Editing an antibody Fv against a bacterial DUF2283 protein

The starting design is an antibody Fv that sits against the strands, helix and loops of a bacterial DUF2283 domain-containing protein. None of these binders has been made or assayed, so structures and outcomes alike are predictions.

Target: MNEITLTIHADEGHGWLYITNEQMVEYGLSKDDFSKFSYYDDEGVYAEEDVDASKVIDAVTNKGISIAFEEIAVEGLSPIRELKRTGS

Starting design: VH: QVQLVQSGAEVRKPGASVTVSCKTSGYNITYYPTVWVRQAPGQGLEWMGVIKADGGDTYFAQKFKGRVTLTRDTSTSTVFMELSSLRSDDTAIYYCARPLRRYLKFLKSISLGFWGQGTLVTVSS VL: DIVMTQSPLSLPVTPGEAASISCRSSQSVRVYYGTNLLDWYLQKPGQSPQLLIYLASKRHTGVPHRFSGSGSGTEFTLKISRVEAEDVGVYYCMQSFGPPTFGQGTKVEIK

Predicted complex (target, then binder):
């Protein structure tokens, strides 16, 4: 019965799945779990679609929680690419 | 604005081949797969296959394997569907369509939000 | 292949009445994160199909609120709360859990 909504952020070349700092604590994740392909801001992590997004999905579903997705897309390059990277 | 504009109606004899083009605008065809669906006269919709966004790989319904080829020309934003060894029961309207979402590996959803106008292919002796 | 079975195949309605269309899949179309890969399309006479409902319950942009979808796993329903003349056409469900397949279609017409 429990379901959360997670936001997909996309630009013309790439996509990221957003998870907040609070959600990371709830689902047992930290910034250290994400590769150098993801980005972060003060409130959460933009998990890279190929390497890191599945880590978010698995962490949530391992708690028995379903996921609904919403998408925000921009033309050209996303401002996400200017943020700091997770990992090394 | 997303648009898919298909080539005009075709008439062929059994045993021939036909190519239907789907010219796209308002998006980059390397970010979205293109799906092909057909509809015989008075019949329902039938999924034929897909050319994927990433790498341009193709997958077909078993019924069409060996007879359908999907290709694309990114410089003209055009997708092509070729159906070979035509039979009279290939008479149908052929549609190209694009999903709502750009390609994302962790999602499997193909919800076809944008459709071409359809191309009638008539196969008769 | 996943077989999609619609009921009824023909649905004559009076304008202003509610309508309900059922779609059953031969196996579950629910992925492990909970999403149901089930869409509803309307094909009006002489037109291309148009997406109405995606992921079982989400209305596509511009679709009137009288259309709603529900269900999970193997059983799904499209409801039209008050049928209007412009709603005539053939309604199809489609799954994309496996290689995509459509239901047979349900023809909705004004009686």
């Amino acid at each position: 019965m429990n379901e959360i909504t997670l936001t997909i952020h996309a630009d013309e070349g790439h996509g990221w799945l957003y998870i907040t700092n609070e959600q990371m604590v709830e689902y047992g994740l930290s910034k250290d779990d994400f590769s150098k392909f993801s980005y972060y801001d003060d409130e959460g992590v933009y998990a890279e679609e190929d390497v890191d997004a599945s880590k978010v999905i698995d962490a949530v579903t391992n708690k028995g929680i379903s996921i609904a997705f919403e998408e925000i897309a921009v033309e050209g390059l996303s401002p996400i690419r200017e943020l700091k990277r997770t990992g090394s | 604005q997303v648009q898919l504009v298909q080539s005009g109606a075709e008439v062929r004899k059994p045993g021939a081949s036909v190519t239907v083009s789907c010219k796209t605008s308002g998006y980059n065809i390397t970010y979205y797969p293109t799906v092909w669906v057909r509809q015989a006269p008075g019949q329902g919709l039938e999924w034929m296959g897909v050319i994927k966004a990433d790498g341009g790989d193709t997958y077909f319904a078993q019924k069409f394997k060996g007879r359908v080829t999907l290709t694309r020309d990114t410089s003209t934003s055009t997708v092509f569907m070729e159906l070979s060894s035509l039979r009279s029961d290939d008479t149908a309207i052929y549609y190209c369509a694009r999903p709502l979402r750009r390609y994302l590996k962790f999602l499997k959803s193909i919800s076809l939000g944008f459709w071409g106008q359809g191309t009638l292919v008539t196969v008769s002796s | 292949d996943i077989v999609m079975t619609q009921s009824p195949l023909s649905l004559p309605v009076t304008p202003g009445e509610a309508a309900s269309i059922s779609c059953r899949s031969s196996q579950s179309v629910r992925v492990y994160y909970g999403t149901n890969l089930l869409d509803w399309y309307l094909q009006k006479p002489g037109q291309s199909p148009q997406l109405l409902i995606y992921l079982a319950s989400k209305r596509h942009t511009g679709v009137p609120h009288r259309f709603s979808g529900s269900g999970s796993g193997t059983e799904f329903t499209l409801k039209i709360s008050r049928v209007e003349a412009e709603d005539v056409g053939v309604y199809y469900c489609m799954q994309s859990f496996g290689p995509p397949t459509f239901g047979q279609g349900t023809k909705v017409e004004i009686k």

Binder residues are marked HC (heavy chain) or LC (light chain) and numbered sequentially along each chain. Unmarked residues are the target's.

In CDR-H3, HC F106 nestles among I8, E49, A53, I57 and F69, flanked by HC L104 and HC L107. HC R101 and HC R102 form salt bridges with E71 and E49, respectively. In CDR-L1, LC Y32 leans on the helix, and LC Y33 pairs backbones with I67.

What happens with HC R101N and HC L107Y? Predicted affinity decreases sharply. The edits remove the charge paired with E71 and enlarge the side chain against F69. No reliable pose emerges to show which matters, and the starting design remains the incumbent.

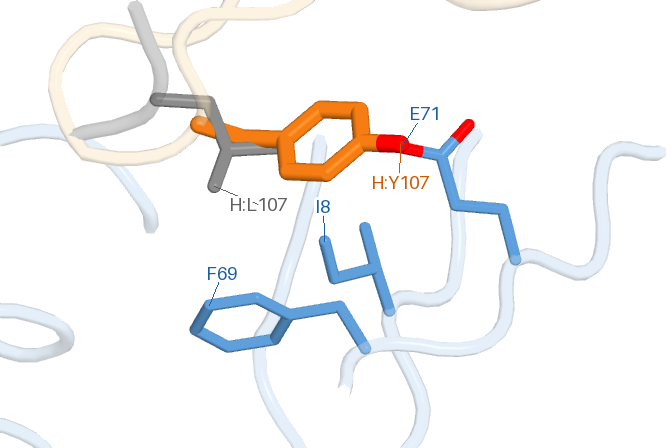
HC L107Y near I8, F69 and E71, with the old side chain gray, the new one orange and target residues blue. Each close-up shows one of several predicted models, with close polar atoms joined by dashes; the text follows the consensus of the predictions, so the two can differ.

How do HC L104Y and LC K58R fare? Predicted affinity increases, making this variant the incumbent. The tyrosine keeps leucine's contacts with I8 and E49 and adds a hydrogen bond to E71, which loses its salt bridge to HC R101. In CDR-L2, LC R58 bonds to the F69 backbone as lysine did. The tyrosine's polar reach may help, though neither edit is tried alone.

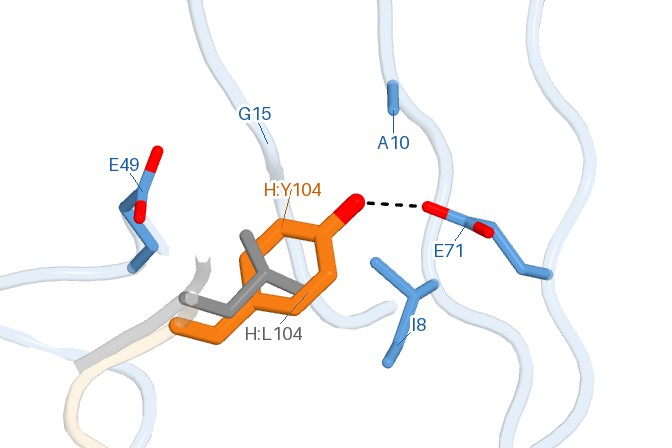
HC L104Y with I8, E49 and E71.

What follows from HC Y31V, HC R102L, HC F106Y and LC R30K? There is a large decrease in predicted affinity, and the variant cannot be placed with confidence. Leucine cannot reproduce the hydrogen bond HC R102 now makes to the D11 backbone, and a hydroxyl may suit the mostly nonpolar surroundings of HC F106 poorly.

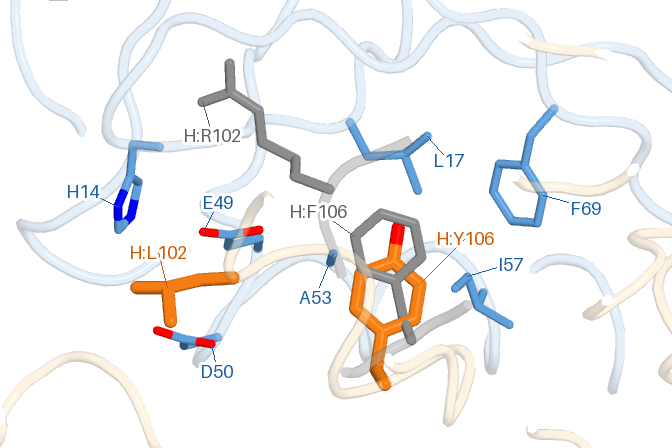
HC F106Y and HC R102L with H14, E49, I57 and F69.

What do HC R101M and LC R30Q do? Predicted affinity increases greatly, and both edits are carried forward. Methionine lies against E71 as arginine did, while the glutamine gives up only faint contacts with M1 and S66. HC R102 gains a backbone hydrogen bond to E71, and HC Y104 trades E49 for A10. Shedding a charge that no longer forms a salt bridge may let CDR-H3 settle against the strand.

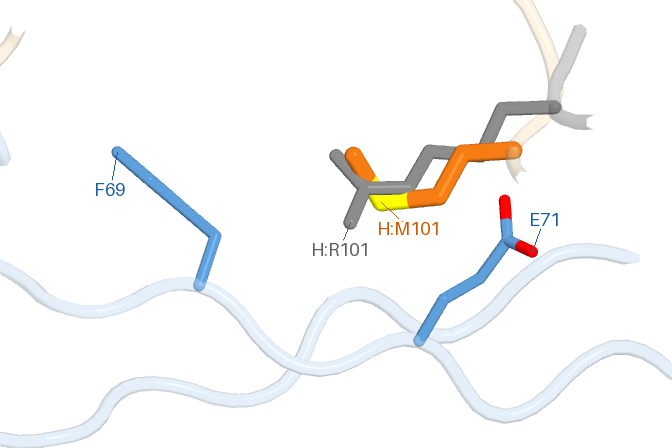
HC R101M beside F69 and E71.

How does a variant with HC R102K and HC Y104L compare? Its predicted affinity decreases steeply. Lysine keeps the backbone bond to E71 but loses arginine's bonds to the D11 and V74 backbones. Leucine retains I8 while dropping A10 and E71. The lost hydrogen bonds are a likely cause.

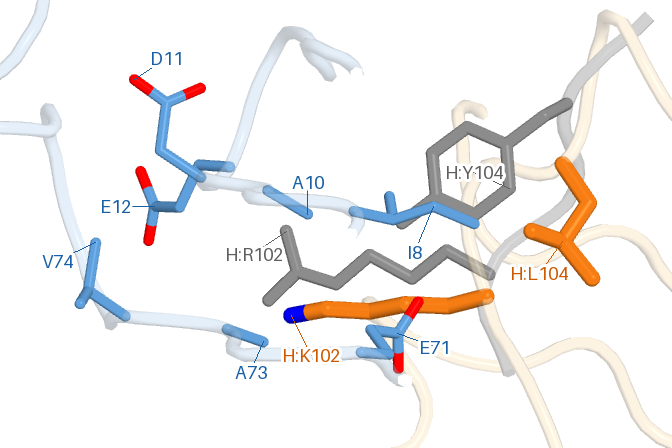
HC R102K and HC Y104L with I8, D11, E71 and V74.

What comes of HC Y31D, HC L100F, HC F106Y and LC Y33S? Predicted affinity decreases greatly, with no dependable pose. Aspartate puts negative charge where tyrosine met E12 and E75, serine removes a ring lying along G64 to S66, and HC F106 again acquires a hydroxyl. Any of these could contribute.

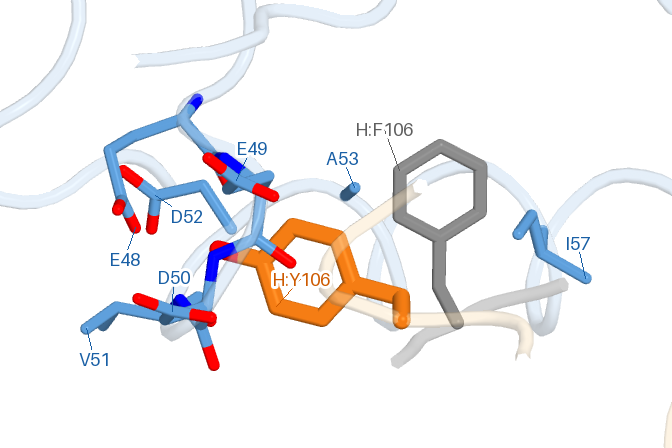
HC F106Y, laid onto the earlier design's pose, near E49, A53 and I57.

What about HC F106L with LC Y33W? The pair brings a large decrease in predicted affinity. Leucine reaches I8 and A53 but loses E49, I57 and F69, and HC Y104 loses its bond to E71. Tryptophan picks up I57, F69 and backbone pairing with I67, apparently without compensating.

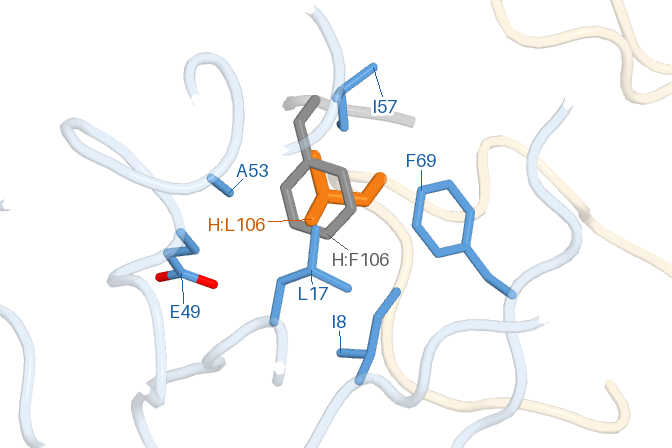
HC F106L among I8, A53, I57 and F69.

Where do HC Y31R, HC L100N, HC R102H and LC Y33L lead? Predicted affinity increases, and the variant becomes the incumbent. In CDR-H1, HC R31 hydrogen-bonds to the D11 and E12 backbones, in an acidic loop that tyrosine only rested against. HC H102 exchanges arginine's bonds to D11 and V74 for another to E71, which HC N100, like the leucine before it, merely grazes. LC L33 and the unedited LC T35 gain bonds to the I67 backbone. The benefit may be shared among these changes.

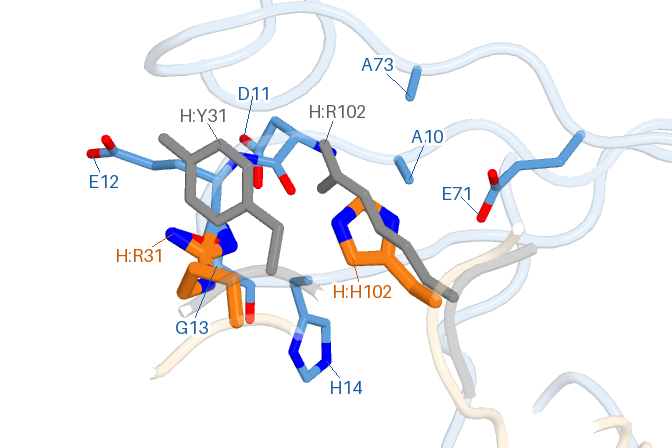
HC R102H and HC Y31R with D11, E12, G13 and E71.

What is the effect of HC R31T, HC M101R, HC Y104L and LC L33Y? Predicted affinity decreases sharply, and the pose is uncertain. Threonine is probably too short to reach the backbone that arginine held, and leucine lacks tyrosine's hydroxyl for E71.

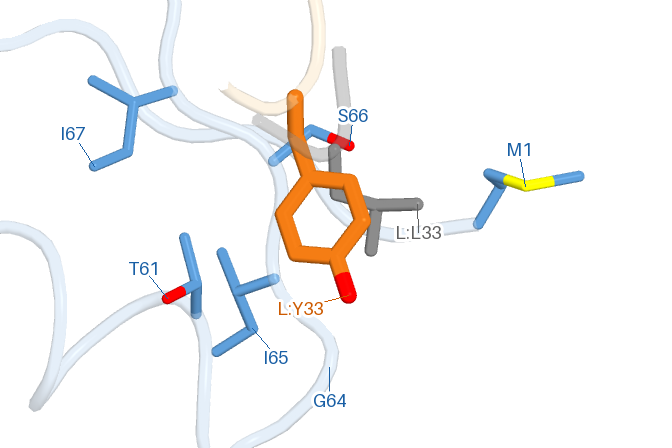
LC L33Y near G64, S66 and I67.

How do HC R31E, HC Y104F, HC K105I and LC G34L play out? A steep decrease in predicted affinity results, without a trustworthy pose. Glutamate may be repelled by D11 and E12, and phenylalanine cannot keep tyrosine's side-chain bond to E71. The other edited positions had little target contact.

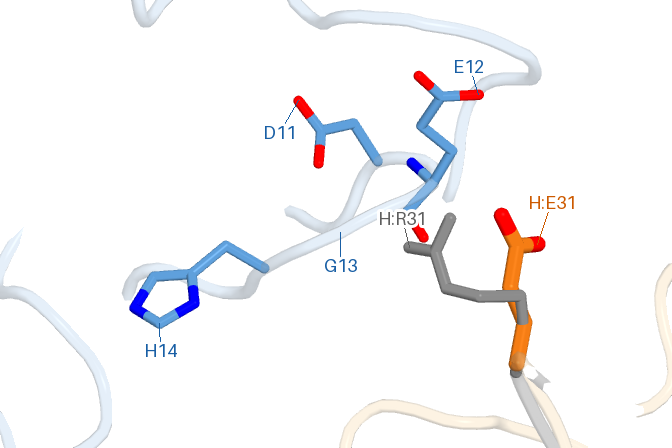
HC R31E, laid onto the earlier design's pose, beside D11, E12, G13 and H14.

What changes with HC H102Y and LC L55Y? Predicted affinity decreases. HC Y102 keeps the backbone bond to E71 but loses histidine's additional one, while LC Y55 gives up a marginal contact with F69. LC L33 also loses its pairing with I67, so weaker hydrogen bonding along this strand may be responsible.

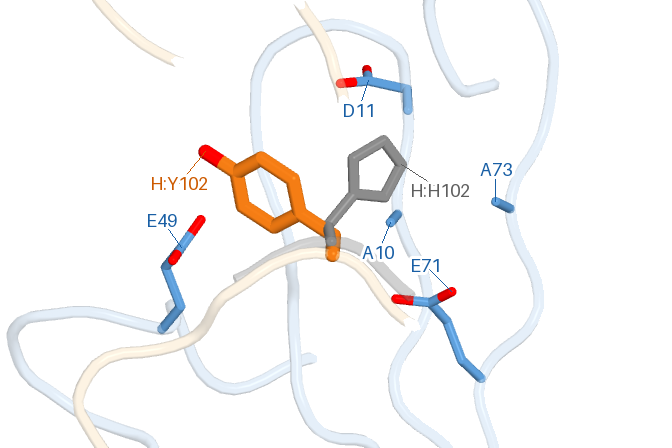
HC H102Y with A10, D11 and E71.

What results from HC R31D, HC H102R, HC Y104L and LC Y32K? Predicted affinity decreases greatly, and no pose is convincing. Plausible costs include an acid facing the acidic loop, the missing tyrosine bond to E71, and a charge replacing the ring against I57 and F69.

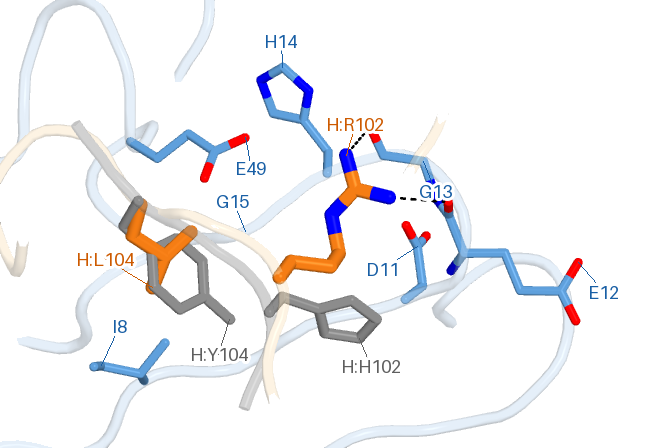
HC Y104L and HC H102R with I8, D11, E12 and E49.

How does the design respond to HC R31Y, HC H102K, LC Y32S and LC L33Y? It shows a large decrease in predicted affinity. HC Y31 touches E12 without arginine's hydrogen bonds, HC K102 keeps only the backbone bond to E71, and LC S32 leaves I57 and F69. LC Y33 covers those two residues and still pairs with I67, but that seems insufficient.

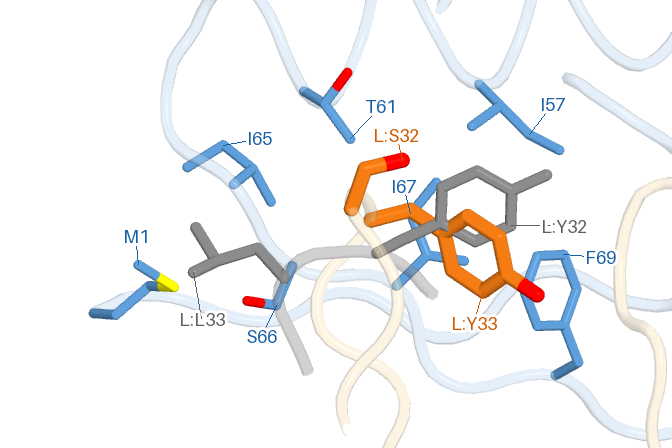
LC L33Y and LC Y32S with I57, I67 and F69.

What do HC K105N, HC L107V, LC T35V and LC R58L bring? Predicted affinity decreases steeply, and the variant's placement is unreliable. Leucine cannot replace the bonds from LC R58 to the F69 backbone and E70. The valines shorten HC L107 against F69 and remove the LC T35 hydroxyl that probably holds the I67 backbone, whereas HC K105 only brushed D50. Several losses along one strand may add up.

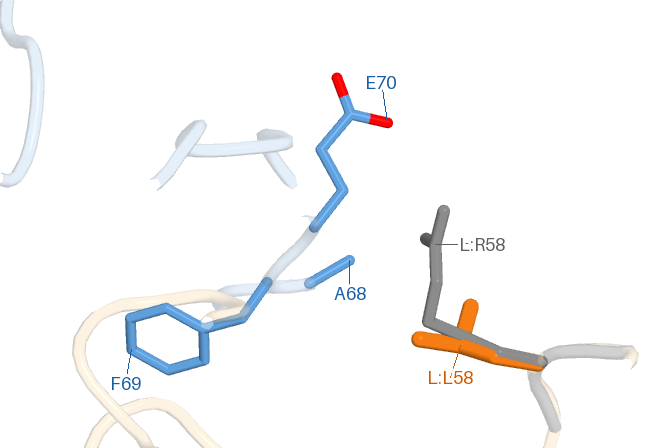
LC R58L, laid onto the earlier design's pose, beside A68, F69 and E70.

What if the edits are LC Y32F and LC R58E? Predicted affinity is essentially unchanged, so the incumbent stays. Phenylalanine preserves the contacts with I57 and F69, suggesting that the hydroxyl is dispensable. Glutamate loses arginine's hold on F69 and its salt bridge with E70, and lies near the like-charged E3. The contacts do not explain why this costs so little.

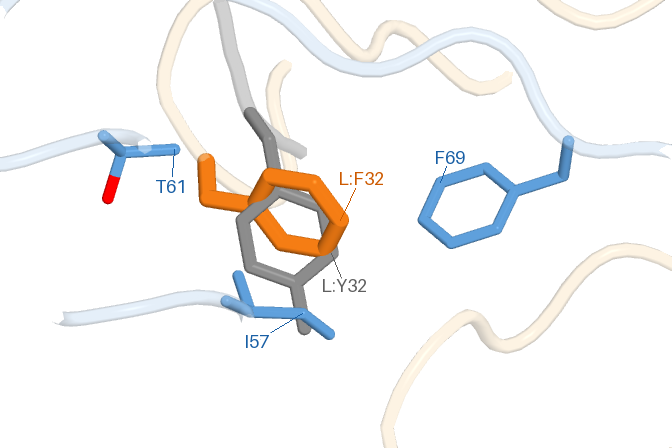
LC Y32F with I57, T61 and F69.

The best design overall carries HC Y31R, HC L100N, HC R101M, HC R102H, HC L104Y, LC R30Q, LC Y33L and LC K58R. Its predicted affinity is far above the starting design's, and its interface is modelled with confidence.

Final design: VH: QVQLVQSGAEVRKPGASVTVSCKTSGYNITRYPTVWVRQAPGQGLEWMGVIKADGGDTYFAQKFKGRVTLTRDTSTSTVFMELSSLRSDDTAIYYCARPNMHYYKFLKSISLGFWGQGTLVTVSS VL: DIVMTQSPLSLPVTPGEAASISCRSSQSVQVYLGTNLLDWYLQKPGQSPQLLIYLASRRHTGVPHRFSGSGSGTEFTLKISRVEAEDVGVYYCMQSFGPPTFGQGTKVEIK

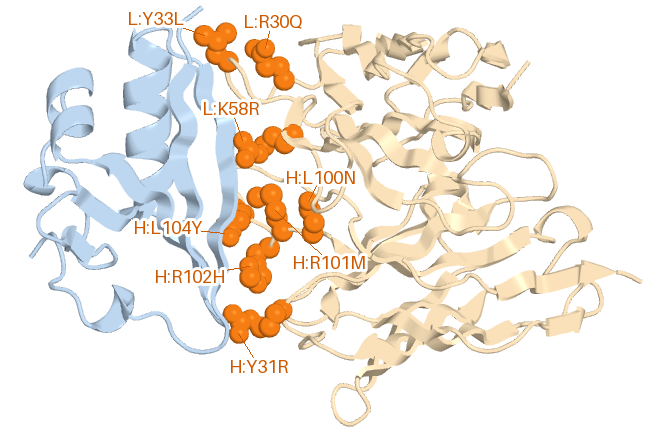
The whole final complex, with the target pale blue, the binder pale orange and the side chains that differ from the start as orange spheres.

Because every variant combines edits, the preferences at single positions are inferences. The predictions favor an aromatic core: phenylalanine at HC 106 among I8, A53, I57 and F69, tyrosine at HC 104 bonding to E71, and either ring at LC 32 against I57 and F69. Along the strand from S66 to E71, they favor methionine at HC 101, a hydrogen-bonding histidine at HC 102 and leucine at HC 107, with LC L33 and LC T35 holding the I67 backbone. Arginine at HC 31 appears to suit the acidic loop, while the salt bridge from LC R58 seems optional. The predictions argue against acids at HC 31, tyrosine or leucine at HC 106, dropping the hydroxyl at HC 104, and small or charged side chains at LC 32.